Scientist: The target is a UrcA family protein from Rhizobiales bacterium UBA3134.

Target sequence: MLVMCLPSVALADREKADMCAVSLQADAKRIYEEVVPSVAASTNIKRIARRQAKLLARAGKIDSANAVASTLQARTCLRLARPGR

Starting antibody Fv, numbered sequentially along each chain: VH: DVQLQESGPSLVKPSQTLSLTCSVTGDSISRYAWSWIRKFPGNRLEYMGYVNYEGETYYNPSLKSRISITRDTSKNQYYLDLNSVTTEDTATYYCANGRLDYWGQGTLVTVSA VL: DIVLTQSPATLSVTPGNSVSLSCRASQSVRKYLHWYQQKSHESPRLLIKYANELESGIPSRFSGSGSGTDFTLSINSVETEDFGMYFCQQDKDDPYTFGGGTKLEIK

The predicted pose of the binder on its target:
């Protein structure tokens, strides 16, 4: 049985990030949803977001033509999900 | 606006290859992924596969090695070939983009002796 | 494959009333659940993406909710143009799959 434990601070940051993401356009929102579970454990959100956006574009789940812009938009919200440093 | 239109035969005999063309207007197909979907009698929809902007393909395992999706970027068209058809392949065939937000009108293909 | 089960199979409604359509996934699709409308002799039309995001040009009487395995499409004050088939679709895992559909018909 796999159990995910999230710190209380990470949950509050996640709520703020999720509120930010409500306004994202579809492709940016898809990137956000793909990446946000990994943000608390990651030292490099920029690299993960770019990698996931590339994988999504290759699978046709986002438009490759807008992937750079969508990644940047998603990152503005993903940064809010980081634990308090 | 992107528009998609399917074309091809409406009747195919068993054991033959079903070949369809999707003509795309409004943008270059080289920049995106493109899909084929079919709807059987009785309203069951099946995702068949895609070809992406690098020319890589994905095929639903349910179609095994019978399916081939190819493209011709100079004609702005992509294609479905389905080999060794049976009456179970009778369906309306749709082309669509990778996100499935632009669809063609659909073309009914009947497989009958 | 992820199986999407839609219920009810047929829903009869008088125009002006509100309805809810259910889609259940055999395993979590998170928010990667989309809703389509298909009228006779037409192609599917995207209504809702990512469970609850209304597609541009779709009337606000349509809304979606849910995440994980249980999803709902709601239509406030059904209009005569809304009758037809409704499908849910997931693109969390390959192959993408569709629900069996709900037919919305006039009572």

Every structure and binding verdict here is a prediction from modelling, with nothing measured.

The first design changes VL Tyr32 and VL Tyr50 to Phe. Tyr32 packs against target Arg30 and Glu33 and hydrogen-bonds to Glu34, while Tyr50 rests on target Ala26 and Arg30. Help, hindrance or neither?

Colleague: A large predicted help, and this becomes the working design. Phe32 trades the hydrogen bonds for packing against Glu34, and Phe50 also reaches target Lys29. This helix may prefer plain rings to hydroxyls that are costly to take out of water.

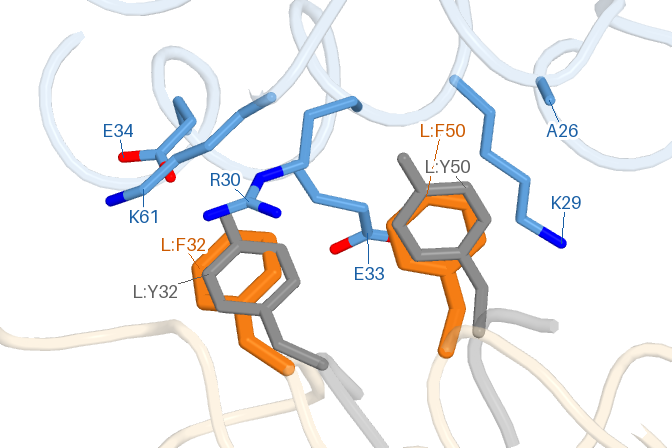
VL Tyr32 to Phe and VL Tyr50 to Phe near target Ala26, Lys29, Arg30, Glu33 and Glu34, with old side chains gray, new ones orange and the target blue. In every panel, a dashed line is a polar contact in that particular model; the discussion ignores those that don't recur across predictions.

Scientist: Next come VH Tyr32 to His and VL Phe32 to Tyr. The first touches target Asp63, the second Arg30, Glu33 and Glu34. Does this at least match the working design?

Colleague: No, it is predicted to fall short. His32 hydrogen-bonds to Asp63 and Tyr32 regains its bonds to Glu34, but VH Arg99 loses its salt bridge to Asp63. Either mutation could be responsible.

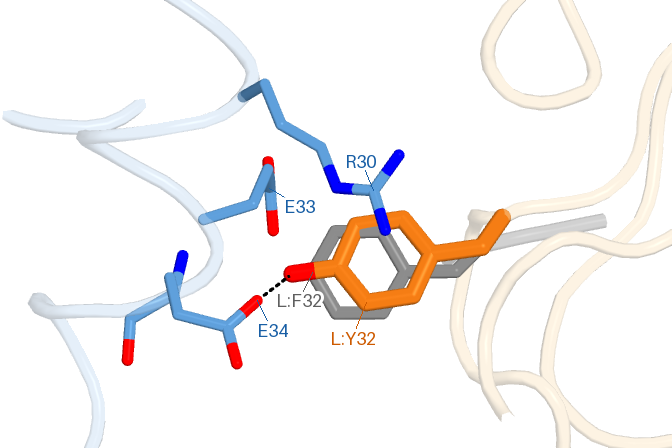
VL Phe32 to Tyr beside target Arg30, Glu33 and Glu34.

Scientist: VL Phe50 lies against target Ala26, Lys29 and Arg30, and VL Tyr96 touches target Lys61 and bonds to the Ala59 backbone. How do Phe50 to Tyr and Tyr96 to Ser alter recognition?

Colleague: Predicted recognition is about unchanged, so the working design stays. Tyr50 loses Lys29 and Ser96 has no lasting contact, but VL Asp94 gains a salt bridge to Lys61, which may compensate.

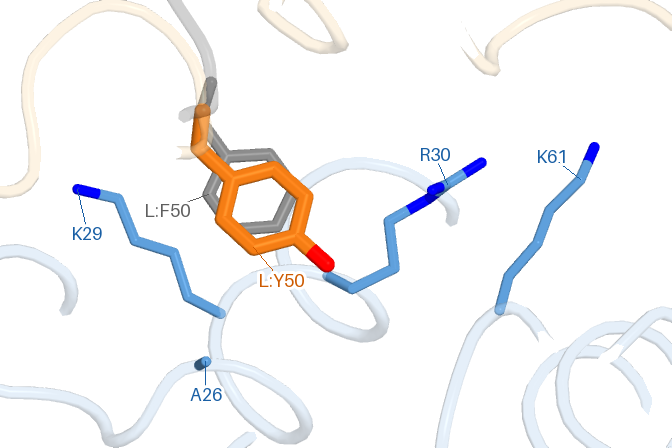
VL Phe50 to Tyr with target Ala26, Lys29, Arg30 and Lys61.

Scientist: What is your verdict on VL Lys49 to Trp with VL Asp91 to Gln? Framework Lys49 touches target Ala26. Asp91 has a salt bridge to target Arg30 and backbone hydrogen bonds to Arg30 and Lys61.

Colleague: A severe hindrance in the model, with no reliable pose. Gln cannot supply the charge that pairs with Arg30, and Trp may crowd Ala26.

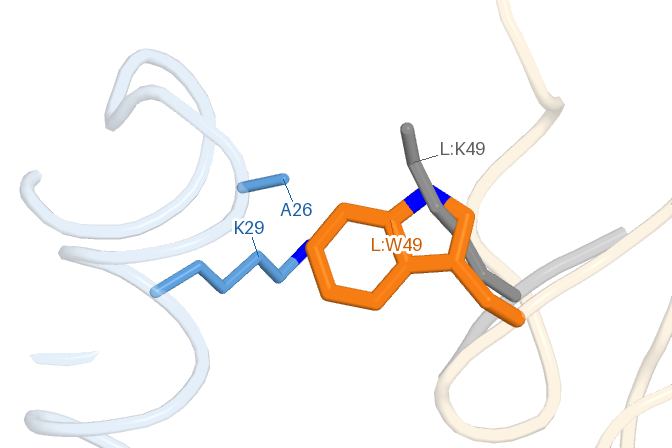
VL Lys49 to Trp, overlaid on the earlier design's pose, near target Ala26 and Lys29.

Scientist: VH Gly98 grazes target Gly60, and VL Arg30 now only brushes target Glu33, Glu34 and Pro37. Does Gly98 to Val with Arg30 to Ile hold up against the working design?

Colleague: No, it falls far short, and the predicted placement is uncertain. Val may not fit where glycine does, or the acidic patch may favor a positive charge nearby.

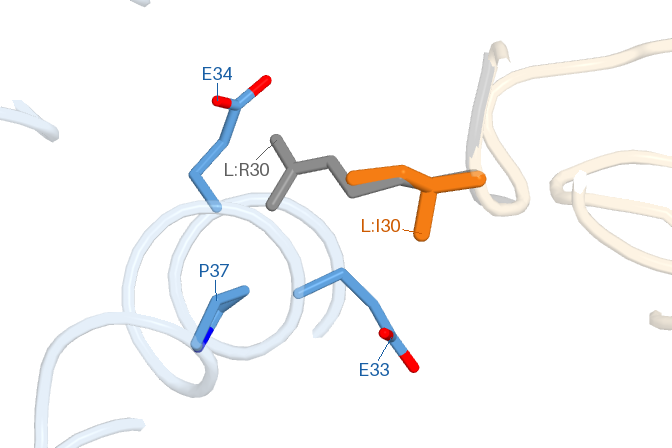
VL Arg30 to Ile, overlaid on the earlier design's pose, near target Glu33, Glu34 and Pro37.

Scientist: What happens to recognition with VH Tyr50 to His and VL Phe50 to Met? Tyr50 packs against target Ala59, and Phe50 against Ala26, Lys29 and Arg30.

Colleague: It is expected to stay about level, so neither is kept. His50 still meets Ala59, and Met50 settles against target Arg30 and Glu33. Both sites seem to accept other side chains that preserve some packing.

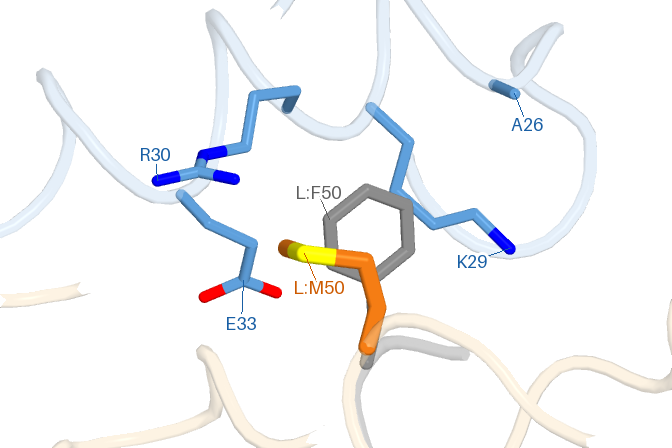
VL Phe50 to Met with target Ala26, Lys29, Arg30 and Glu33.

Scientist: VH Asn52 packs against target Arg58 and hydrogen-bonds to its backbone. Does Asn52 to Trp help or hinder, alongside Ile in place of that same VL Phe50?

Colleague: The pair is predicted to hinder greatly, leaving no trustworthy pose. Trp probably cannot reproduce Asn's close backbone contact, though the branched Ile may also fit poorly.

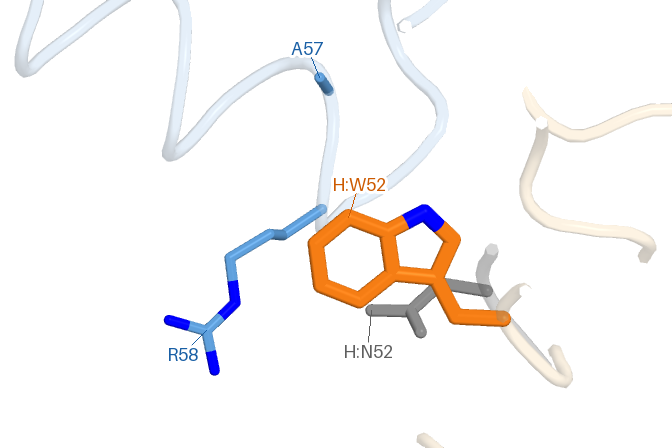
VH Asn52 to Trp, overlaid on the earlier design's pose, near target Ala57 and Arg58.

Scientist: Take VL Phe32 to Tyr, at target Arg30, Glu33 and Glu34, with VL Tyr96 to Asp, at target Ala59 and Lys61. Is that at least as good as the working design?

Colleague: No, it is computed to be worse, although Asp96 forms a salt bridge with Lys61 and Tyr32 bonds to Glu34. These polar contacts may not repay the cost of shedding water.

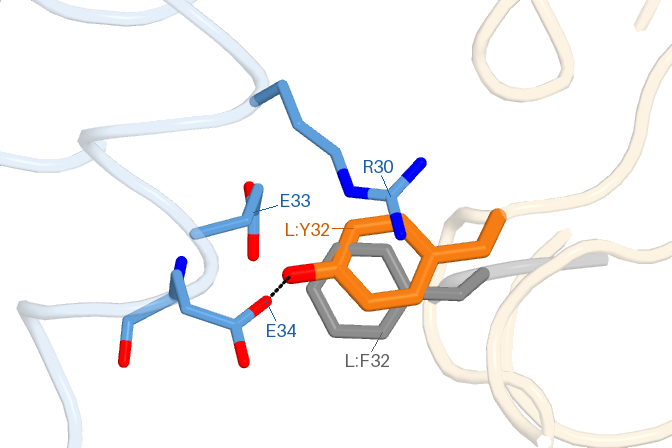
VL Phe32 to Tyr against target Arg30, Glu33 and Glu34.

Scientist: How does recognition respond if that VL Phe32 to Tyr is paired with VH Tyr32 to Lys, where the ring touches target Asp63?

Colleague: Predicted recognition worsens. Lys32 makes a salt bridge to Asp63 and Tyr32 bonds to Glu34, while VL Phe50 loses target Lys29. Restoring the VL Tyr32 hydroxyl has now accompanied a setback with three different partners, making it the likely culprit.

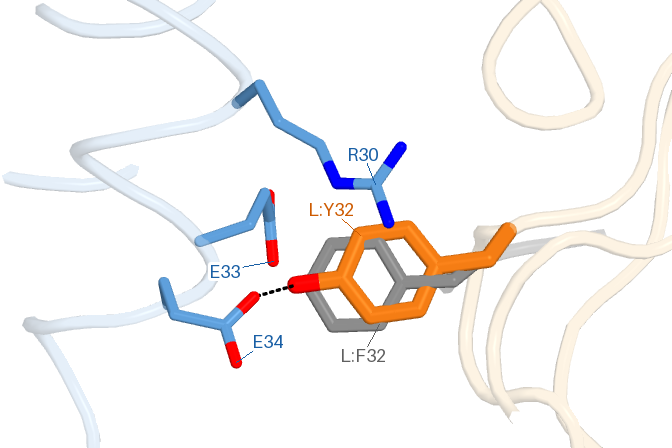
VL Phe32 to Tyr near target Arg30, Glu33 and Glu34.

Scientist: Your verdict on VH Gly98 to Arg with VL Glu53 to Lys? Gly98 skims target Gly60, and Glu53 has a salt bridge to target Lys29.

Colleague: A major predicted hindrance, without a dependable pose. Lys53 would face a like charge, and Arg98 may have no room, as suspected for Val.

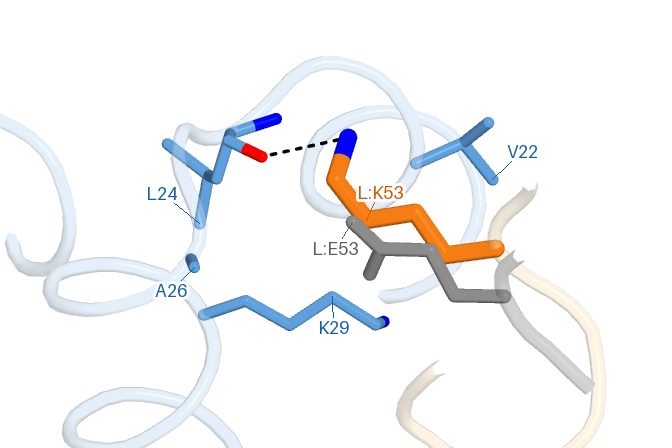
VL Glu53 to Lys near target Val22, Leu24, Ala26 and Lys29.

Scientist: VH Tyr53 rests on target Ala57, Arg58 and Ser64, and VL Tyr96 contacts Ala59 and Lys61. Does Tyr53 to His with Tyr96 to Asn meet the working design's standard?

Colleague: Yes, it is predicted to surpass it, and both mutations enter the working design. His53 keeps the same neighbors with a smaller ring, and Asn96 makes no persistent contact. The contacts do not explain the gain.

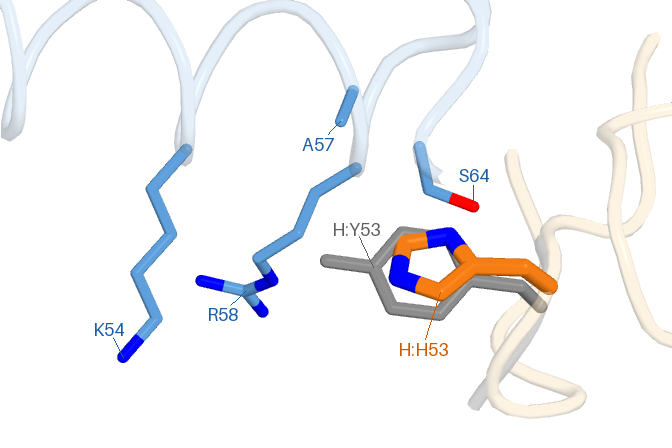
VH Tyr53 to His with target Lys54, Ala57, Arg58 and Ser64.

Scientist: How do VH Arg31 to Leu and VL Lys31 to Tyr affect recognition? Arg31 bonds through its backbone to target Ser64, and Lys31 packs against target Glu33.

Colleague: It worsens in the model. Leu31 keeps the backbone bond, but Tyr31 scarcely reaches Glu33. Both mutations remove positive charge near acidic target residues, which may matter.

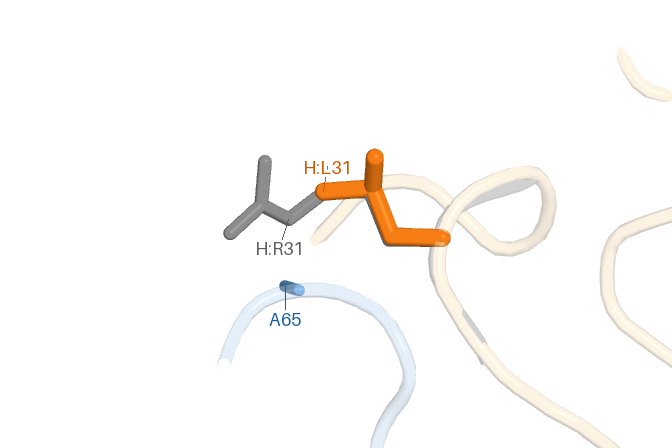
VH Arg31 to Leu beside target Ala65.

Scientist: Now VH Arg99 to Lys with VL Glu53 to Asp. Arg99 has salt bridges to target Asp27 and Asp63, a backbone bond to Gly60 and packing against Lys61. Glu53 pairs with target Lys29. Help, hindrance or neither?

Colleague: A predicted help, and the working design takes both. Lys99 keeps those contacts and adds target Ile62, while Asp53 packs against Lys29 as well as pairing with it. The same charges on smaller side chains may fit more snugly.

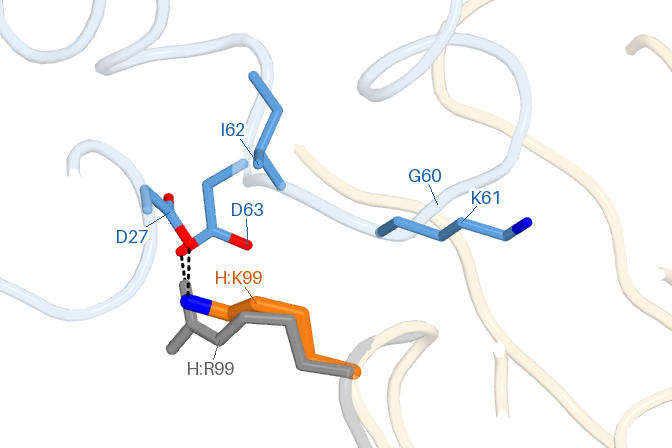
VH Arg99 to Lys with target Asp27, Gly60, Lys61, Ile62 and Asp63.

Scientist: Suppose VH Asn52, at target Arg58, and VH Lys99, between target Asp27 and Asp63, both become Trp. Does that clear the bar?

Colleague: No, it is predicted to miss by far, with no convincing pose. Trp99 cannot form the salt bridges, and Trp52 appeared in an earlier collapse, so either bulky ring could be to blame.

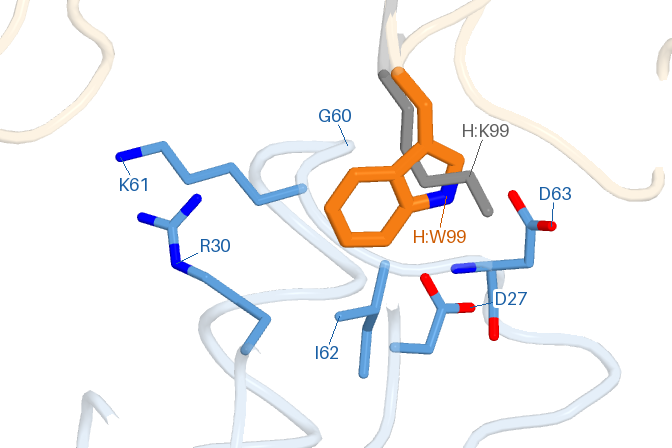
VH Lys99 to Trp, overlaid on the earlier design's pose, near target Asp27, Arg30, Gly60, Lys61, Ile62 and Asp63.

Scientist: What about recognition with VH Arg31 to Ser and VH Glu54 to Asn? Arg31 has that backbone bond to target Ser64, and Glu54 a salt bridge to target Arg58.

Colleague: Little change is predicted, and the working design stands. Ser31 keeps the bond, which needs no particular side chain. Asn54 hardly touches Arg58, but VH Glu56 also pairs with that arginine and may suffice.

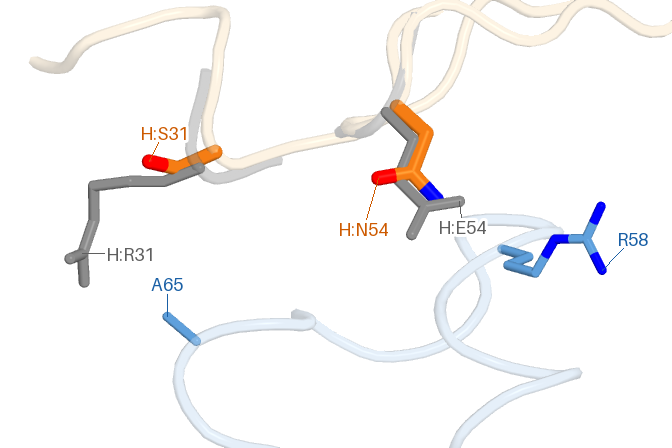
VH Arg31 to Ser and VH Glu54 to Asn with target Arg58 and Ala65.

Scientist: How do you judge VH Tyr32 to Lys with VH Lys99 to Arg? Both old residues contact target Asp63, and Lys99 also reaches Asp27, Gly60, Lys61 and Ile62.

Colleague: Neither help nor hindrance, by prediction, so nothing is adopted. Lys32 pairs with Asp63, and Arg99 keeps both salt bridges but loses Gly60, Lys61 and Ile62. VH Arg31 shifts from target Ser64 to Ala65, and VL Asp53 packs less against Lys29. Gains and losses may cancel.

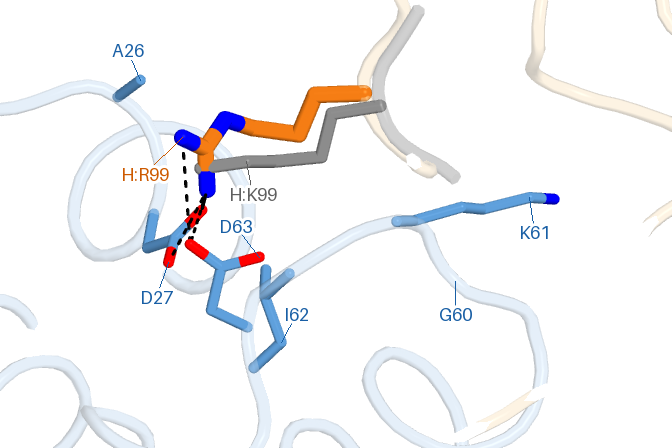
VH Lys99 to Arg with target Ala26, Asp27, Gly60, Lys61, Ile62 and Asp63.

Scientist: Consider VH Tyr50 to Phe, at target Ala59, with VH Lys99 to Glu, at target Asp27 and Asp63. Does it equal the working design?

Colleague: No, predicted binding is weaker. Phe50 still packs against Ala59. Glu99 touches Lys61 and Ile62 and bonds to the Asp63 backbone, but it sits close to both aspartates, so repulsion is the likely cause.

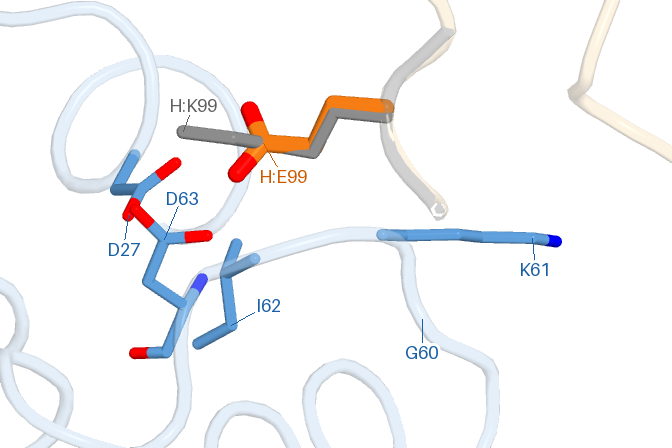
VH Lys99 to Glu with target Asp27, Gly60, Lys61, Ile62 and Asp63.

Scientist: Which design is best overall?

Colleague: The one carrying VH His53 and Lys99 with VL Phe32, Phe50, Asp53 and Asn96. It is predicted to bind far better than the start, with a confidently modelled interface.

Final sequence: VH: DVQLQESGPSLVKPSQTLSLTCSVTGDSISRYAWSWIRKFPGNRLEYMGYVNHEGETYYNPSLKSRISITRDTSKNQYYLDLNSVTTEDTATYYCANGKLDYWGQGTLVTVSA VL: DIVLTQSPATLSVTPGNSVSLSCRASQSVRKFLHWYQQKSHESPRLLIKFANDLESGIPSRFSGSGSGTDFTLSINSVETEDFGMYFCQQDKDDPNTFGGGTKLEIK

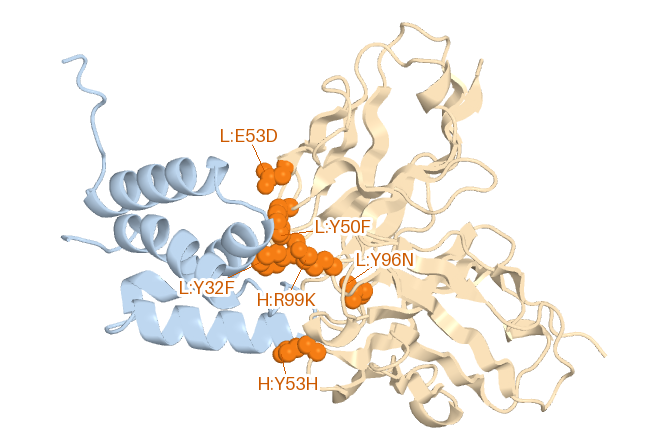
The whole final complex, with the target pale blue, the binder pale orange and side chains that differ from the start as orange spheres.

Scientist: So what does this target want from a binder?

Colleague: The predictions favor matched charges: Lys or Arg at VH 99 between target Asp27 and Asp63, Asp at VL 53 for target Lys29, Asp at VL 91 for target Arg30, and an acid near target Arg58. Along the helix from target Ala26 to Glu34, they favor Phe over Tyr at VL 32 and a packing side chain at the more tolerant VL 50. VH His53 and Asn52 cover target Arg58, while VL 96 needs no direct contact.

They argue against reversing those charges, enlarging VH Gly98 or Asn52, and assuming that an extra hydrogen bond helps. Since the mutations all come in pairs, each single-position preference remains an inference.